User: What surface does this minibinder cover on its target, a pentapeptide repeat-containing protein from Bacillus aquiflavi?

Target: MDLSSNNLSYSKFLSSEILGSSSIKSELNHTNFNETLIKDCNFFRGIFIGSIFKNSQIKSTKFESGYFKKVTFENVIFENIDLKDVSYEKCKFINVIFKELKNIDSIKDSVIIIDGKKICGKDVKNYFLEILT

Starting binder: MSFELVRGTLRPLGLRPGDVTFRSIRLSPDGSEVEAIVRVDSDGSLYTFRYERVEGSVAADPELDDFEFRLVSAERTPR

Predicted starting complex, target first:
């Protein structure tokens, strides 16, 4: 576990609002977001390993060049999200709603699990393209 | 940057990010102020930190909103 100066790992957010925040190149590993609204934020090159987003909404937020590994999204609404050059490794999406996703064609080769089904590589881009129609 | 401001404020208080529960982090719509509210898990007290953008500060990358802020108040509300 890296505890460098930009390391915000093991942070807890409960019934909270994160508005207009910028957390560039931050490590947010094992961070718990529960009942949390994330809006108008910028997580450029953010690293999320083992984090959990639960009962939350993520709106108008940039994750450009972000890396998500073993992250669980449960009961989450994504709205107006920029996914430029994002990669997912073994991330779970459970009861998740996607609205208006941007730069889906630039998502790096990824592995996701949707409702127990593993989706890899280029199929990840196709999955996101299909749910937006 | 906003999370880094709060971490920097918690450090002199002997608190790490894992010692608190974040309730709010807000950047004002005009980008001039940051407010953070955290609960200290051990005793339930709340801190409200307020920061103001340093006048004349220049973002290293304006697209990333990389401006400097200074702490202007830290209020503690006991439980």
């Amino acid at each position: 576990m890296d505890l460098s100066s930009n390391n915000l790992s093991y942070s807890k957010f409960l019934s909270s609002e994160i508005l207009g925040s910028s957390s560039i190149k931050s490590e947010l590993n094992h961070t718990n977001f529960n009942e949390t609204l994330i809006k108008d934020c910028n997580f450029f090159r953010g690293i999320f390993i083992g984090s959990i987003f639960k009962n939350s909404q993520i709106k108008s937020t940039k994750f450009e060049s972000g890396y998500f590994k073993k992250v669980t999204f449960e009961n989450v609404i994504f709205e107006n999200i920029d996914l430029k050059d994002v990669s997912y490794e073994k991330c779970k999406f459970i009861n998740v709603i996607f609205k208006e996703l941007k730069n889906i064609d630039s998502i790096k080769d990824s592995v996701i699990i949707i409702d127990g089904k593993k989706i890899c590589g280029k199929d990840v881009k196709n999955y996101f393209l299909e749910i937006l129609t | 940057m906003s999370f880094e401001l709060v971490r920097g404020t918690l450090r002199p208080l002997g608190l790490r990010p894992g010692d608190v529960t974040f309730r709010s982090i807000r950047l004002s719509p005009d980008g001039s102020e940051v407010e953070a509210i955290v609960r200290v898990d051990s005793d339930g007290s709340l801190y409200t930190f307020r920061y103001e953008r340093v006048e004349g500060s220049v973002a290293a990358d304006p697209e990333l909103d990389d401006f400097e802020f200074r702490l202007v108040s830290a209020e503690r509300t006991p439980r």

Reply: It covers strands and loops near the target's N-terminus. The binder's first strand pairs with the target's backbone between K12 and L19, while its first helix lies against neighbouring loops. All structures and binding effects here are predicted, not measured.

User: What do M1N and E4R do? Binder M1 shares a backbone hydrogen bond with target S22, and E4 touches target N6.

Reply: The modelled interface improves greatly, making this the working design. N1 hydrogen-bonds to target S26 and the I24 backbone, and R4 rests against target S5. Polar side chains plausibly suit these serine-rich loops, though neither substitution is isolated.

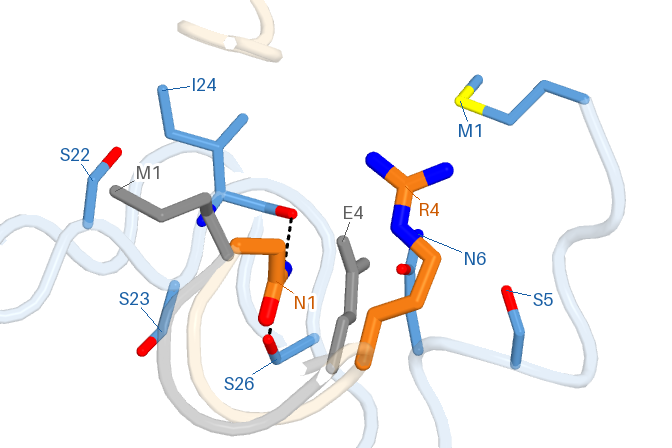
M1N and E4R near target S5, S22, I24 and S26, with old side chains gray, new ones orange and target residues blue. Dashes in these pictures mark polar contacts in a single prediction; the description keeps to bonds found in a majority of the models.

User: And F3W, R4Q, R7T and R23S? F3 sits among target L8, L28 and F43, R4 meets S5, and R7 and R23 hydrogen-bond to target backbone.

Reply: The mutant is predicted to be deleterious. W3 reaches target S11 and F33, and Q4 bonds to S5, but T7 and S23 are probably too short to replace the arginines' side-chain bonds.

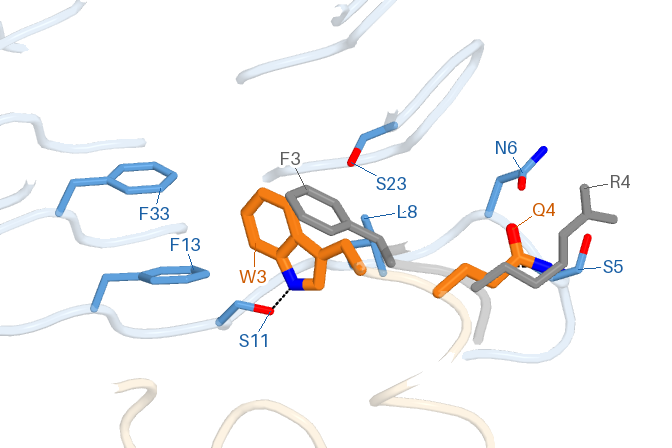
F3W and R4Q beside target S5, L8, S11 and F33.

User: What about R4K with R7E? R4 touches target S5, and R7 bonds to the target backbone at S4 and N7.

Reply: The modelled interface deteriorates. K4 finds no lasting partner, and E7 contacts only target N7. Glutamate cannot donate hydrogen bonds to backbone carbonyls as arginine can, which may contribute.

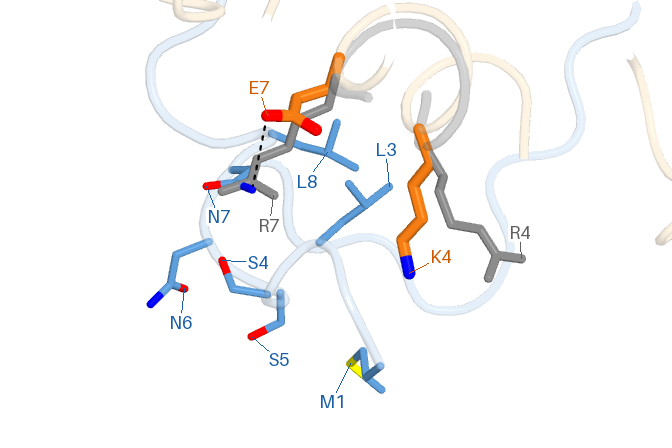
R4K and R7E near target S4, S5 and N7.

User: Suppose we try N1M, P17A, R39A and L64D. N1 bonds to target I24 and S26, P17 touches target L8, L64 touches I24 and K25, and R39 has no partner.

Reply: That is predicted to be severely damaging, with no reliable binding arrangement. Placing a charge against target I24 while trimming the contact with L8 could be responsible.

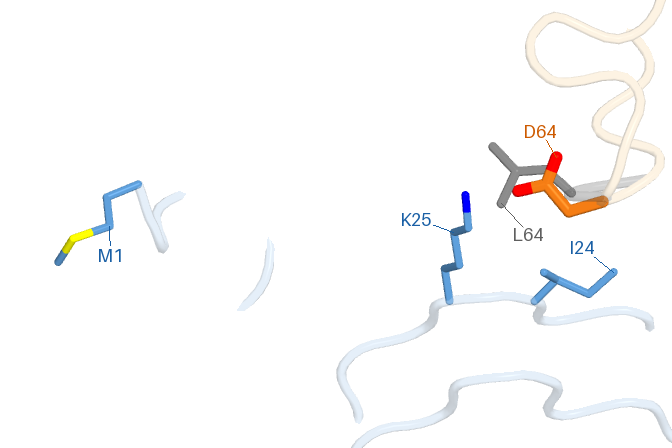
L64D beside target I24 and K25.

User: How do T21V and S42A fare? T21 only grazes target K12 and L14, and S42 makes no lasting contact.

Reply: They are predicted to be strongly deleterious, leaving the binder's placement uncertain. Each removes a hydroxyl, but the contacts do not explain so large an effect.

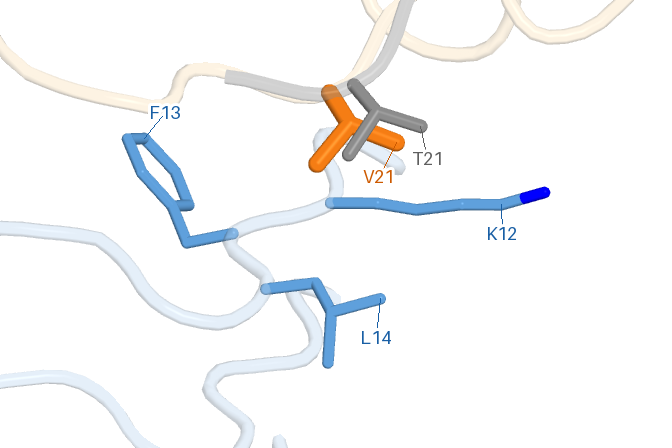
T21V near target K12, F13 and L14.

User: What of V6I, G18T, S24L and R39T? G18 bonds through its backbone to target K12, S24 brushes S16 and E17, and the others have no target partner.

Reply: Together they are predicted to be beneficial, and all enter the working design. T18 keeps the K12 bond and meets target Y10, while L24 lies against E17. I6 and T39 make no steady contact. The larger side chains at the interface may cover more surface, offsetting some contacts lost near the binder's N-terminus.

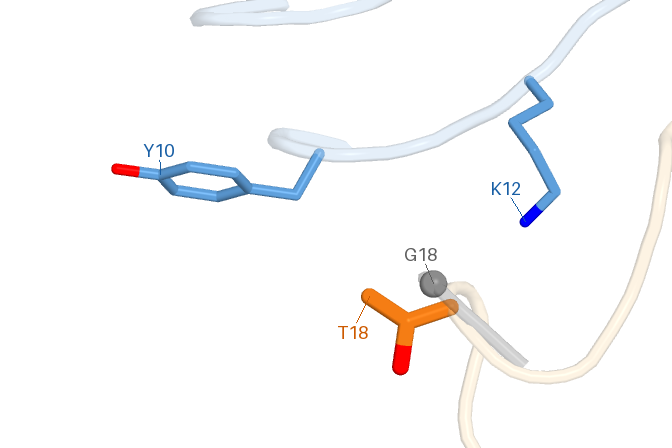
G18T beside target Y10 and K12.

User: Consider N1L, R4F, P17L and L24M. The old residues contact target S26, S5, L8 and E17, respectively.

Reply: The modelled interface deteriorates sharply. F4 and L17 keep their partners, but L1 loses the S26 hydrogen bond and M24 only skims E17. Binder F3, T18 and F22 also shed contacts, suggesting a looser fit overall.

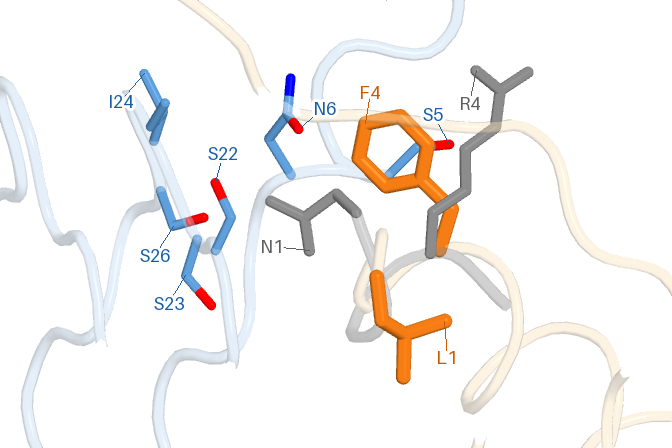
N1L and R4F near target S5, S22 and S26.

User: What happens with F3R, R7P, R23A and L27F? F3 nestles among target L8, L28 and F43, while R7, R23 and L27 bond to the target backbone at N7, L14 and L19.

Reply: This mutant is predicted to be highly damaging, and no dependable complex emerges. Likely causes include a charge in a hydrophobic pocket and a proline disrupting the helix.

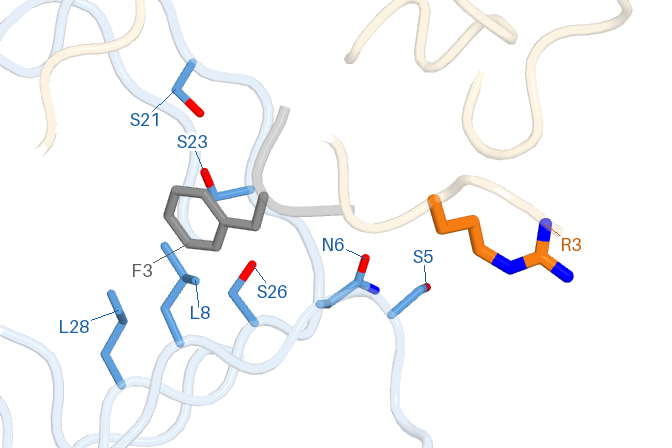
F3R, overlaid on the earlier design's pose, near target L8, S26 and L28.

User: And S2T with G8L? Binder S2 lightly touches target S21, and G8 has no partner.

Reply: The pair is predicted to be neutral, so the working design stands. T2 hydrogen-bonds to target S21 and the S22 backbone, while the new leucine finds no partner. Extra hydrogen bonds need not bring a net gain, perhaps because they replace bonds to water.

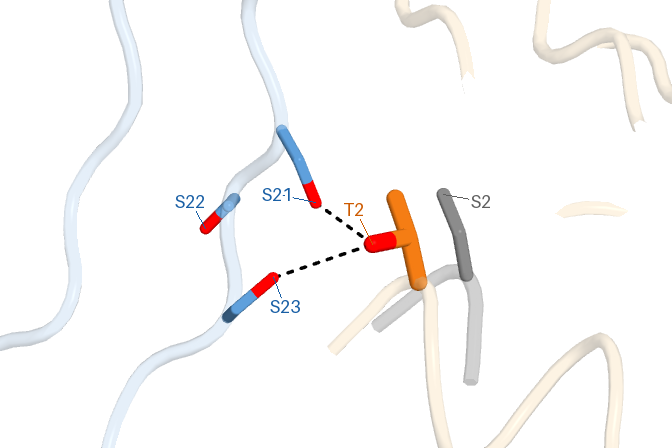
S2T beside target S21, S22 and S23.

User: What about R4I and R26I? R4 lies against target S5, and R26 against L19.

Reply: They are predicted to be very deleterious, with no trustworthy docking. Short, branched isoleucine may lack arginine's reach, and the binder also loses positive charge.

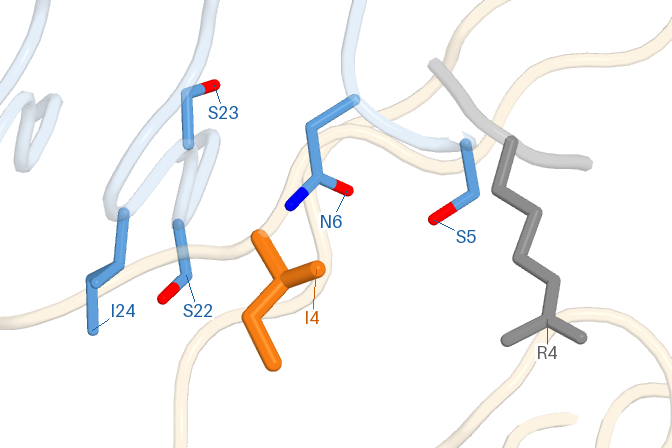
R4I, overlaid on the earlier design's pose, near target S5 and N6.

User: Now take S2T with G31H, S32T and F69Y. Only S2 meets the target, brushing S21.

Reply: This combination is predicted to be advantageous and becomes the working design. T2 again bonds to target S21 and S22, while H31, T32 and Y69 make no lasting target contact. Since S2T gave no net gain alongside G8L, those other substitutions may help indirectly, but the contacts do not settle it.

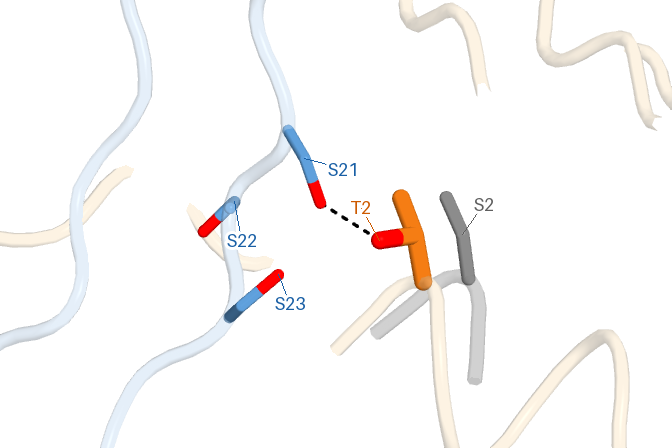
S2T against target S21, S22 and S23.

User: How about N1M, T18S, T39R and L64Y? N1 bonds to target I24 and S26, T18 meets Y10 and K12, L64 touches I24, and T39 has no partner.

Reply: They are predicted to be tolerated, without gain, and are not kept. Binder M1 bonds through its backbone to target N6 and S22, S18 preserves the threonine's contacts, and Y64 adds target F44. R39 stays unpaired. The new contacts may compensate for losing asparagine's bonds.

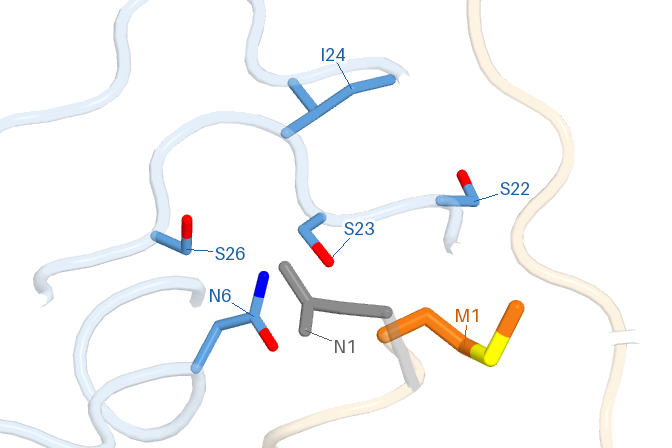
N1M near target N6, S22, I24 and S26.

User: What do R4N and T21S do? R4 touches target S5 and bonds to its backbone, and T21 rests on K12.

Reply: The modelled interface deteriorates. N4 bonds to target N7 instead, S21 of the binder scarcely reaches K12, and F22 loses its backbone bond to target L14. Both smaller side chains may seat the binder less snugly.

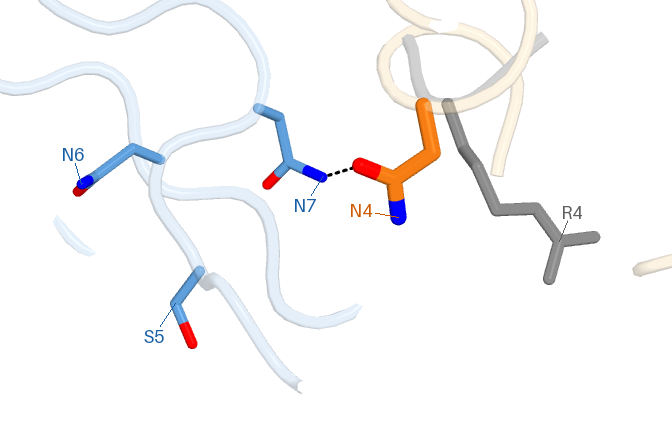
R4N beside target S5, N6 and N7.

User: And R4H, R23Y, L24K and L27Y? The old residues contact target S5, L14, E17 and L19 with G20, respectively.

Reply: The mutant is predicted to be strongly damaging. Y27 adds target S21, but H4 loses S5, Y23 drops the L14 bond, and K24 forms no salt bridge with E17. Backbone pairing survives, so lost side-chain contacts are a likely cause.

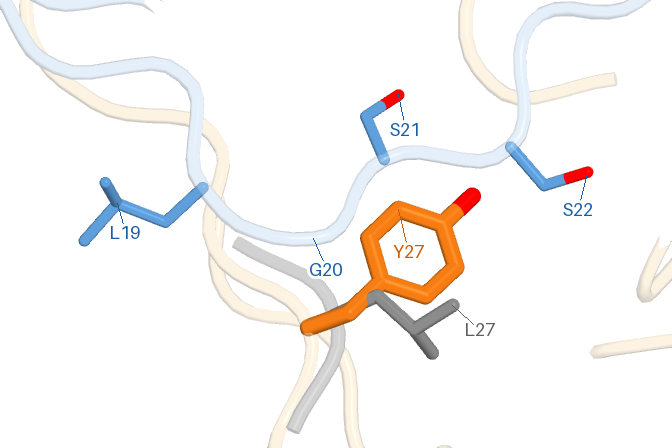
L27Y near target L19, G20 and S21.

User: What about R4E, R7Q, I25V and D41E? R4 and R7 grip the target loop around S5, I25 touches F13, and D41 forms a salt bridge with K12.

Reply: The modelled interface deteriorates greatly. E4 loses contact, Q7 merely touches target L8, V25 trades F13 for I18, and E41 meets K12 without the salt bridge. Binder F3 also leaves target L28 and F43, suggesting the helix shifts.

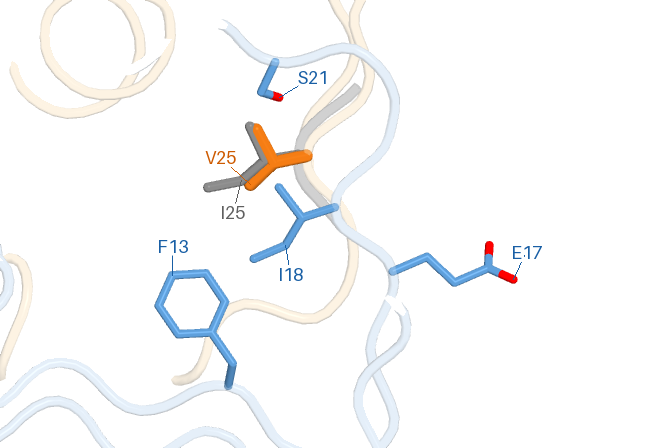
I25V near target F13, E17 and I18.

User: How do R4H, V20Y, L24H and L27N fare? R4, V20 and L27 form backbone bonds with target S5, K12 and L19, and L24 lies against E17.

Reply: They are predicted to be deleterious. Y20 keeps the K12 bond, and H4, H24 and N27 hydrogen-bond to target S5, E17 and S21. However, binder N1 and T2 lose their bonds to I24 and S21, and the polar replacements may not make up for the leucines' packing.

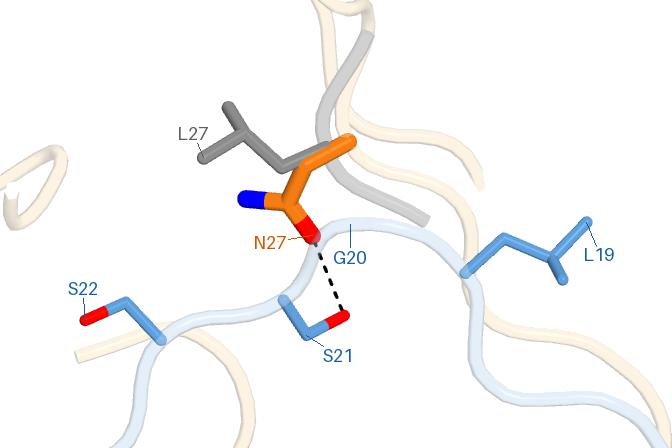
L27N beside target L19, G20 and S21.

User: Which design comes out best, and what does this target want?

Reply: The working design carrying M1N, S2T, E4R, V6I, G18T, S24L, G31H, S32T, R39T and F69Y is predicted to bind far better than the start, with a confidently modelled interface.

Final binder: NTFRLIRGTLRPLGLRPTDVTFRLIRLSPDHTEVEAIVTVDSDGSLYTFRYERVEGSVAADPELDDFEYRLVSAERTPR

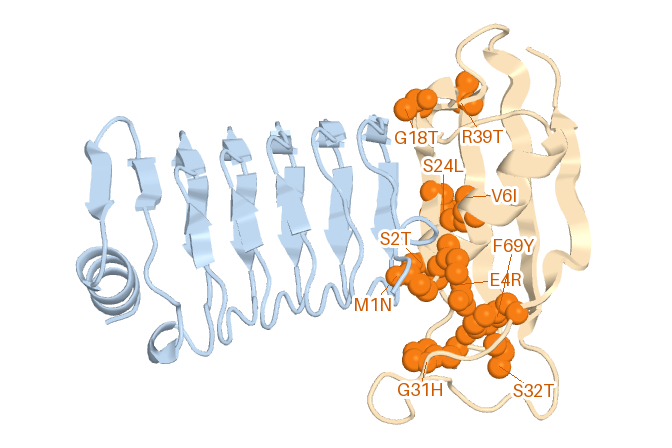
The final complex, with the target pale blue, the binder pale orange and side chains that differ from the start as orange spheres.

The predictions favor a binder strand whose backbone pairs with target K12, L14, E17 and L19, supported by hydrophobic side chains. Binder F22 and I25 cover target F13, L24 lies along E17, and F3 fills the pocket of target L8, L28 and F43.

Around that core, they favor polar N1 and T2 against the target's serine-rich loop, although methionine is tolerated at position 1 in one combination. They also favor a small hydroxyl-bearing residue at binder position 18, threonine at 21, aspartate at 41 for target K12, and an uncharged, bulky residue at 64.

Binder R4, R7 and R23 look worth keeping, since every mutant replacing any of them fares worse, though always with other substitutions present. The predictions argue against charge at position 3, proline in the helix, and giving up existing packing merely to add hydrogen bonds.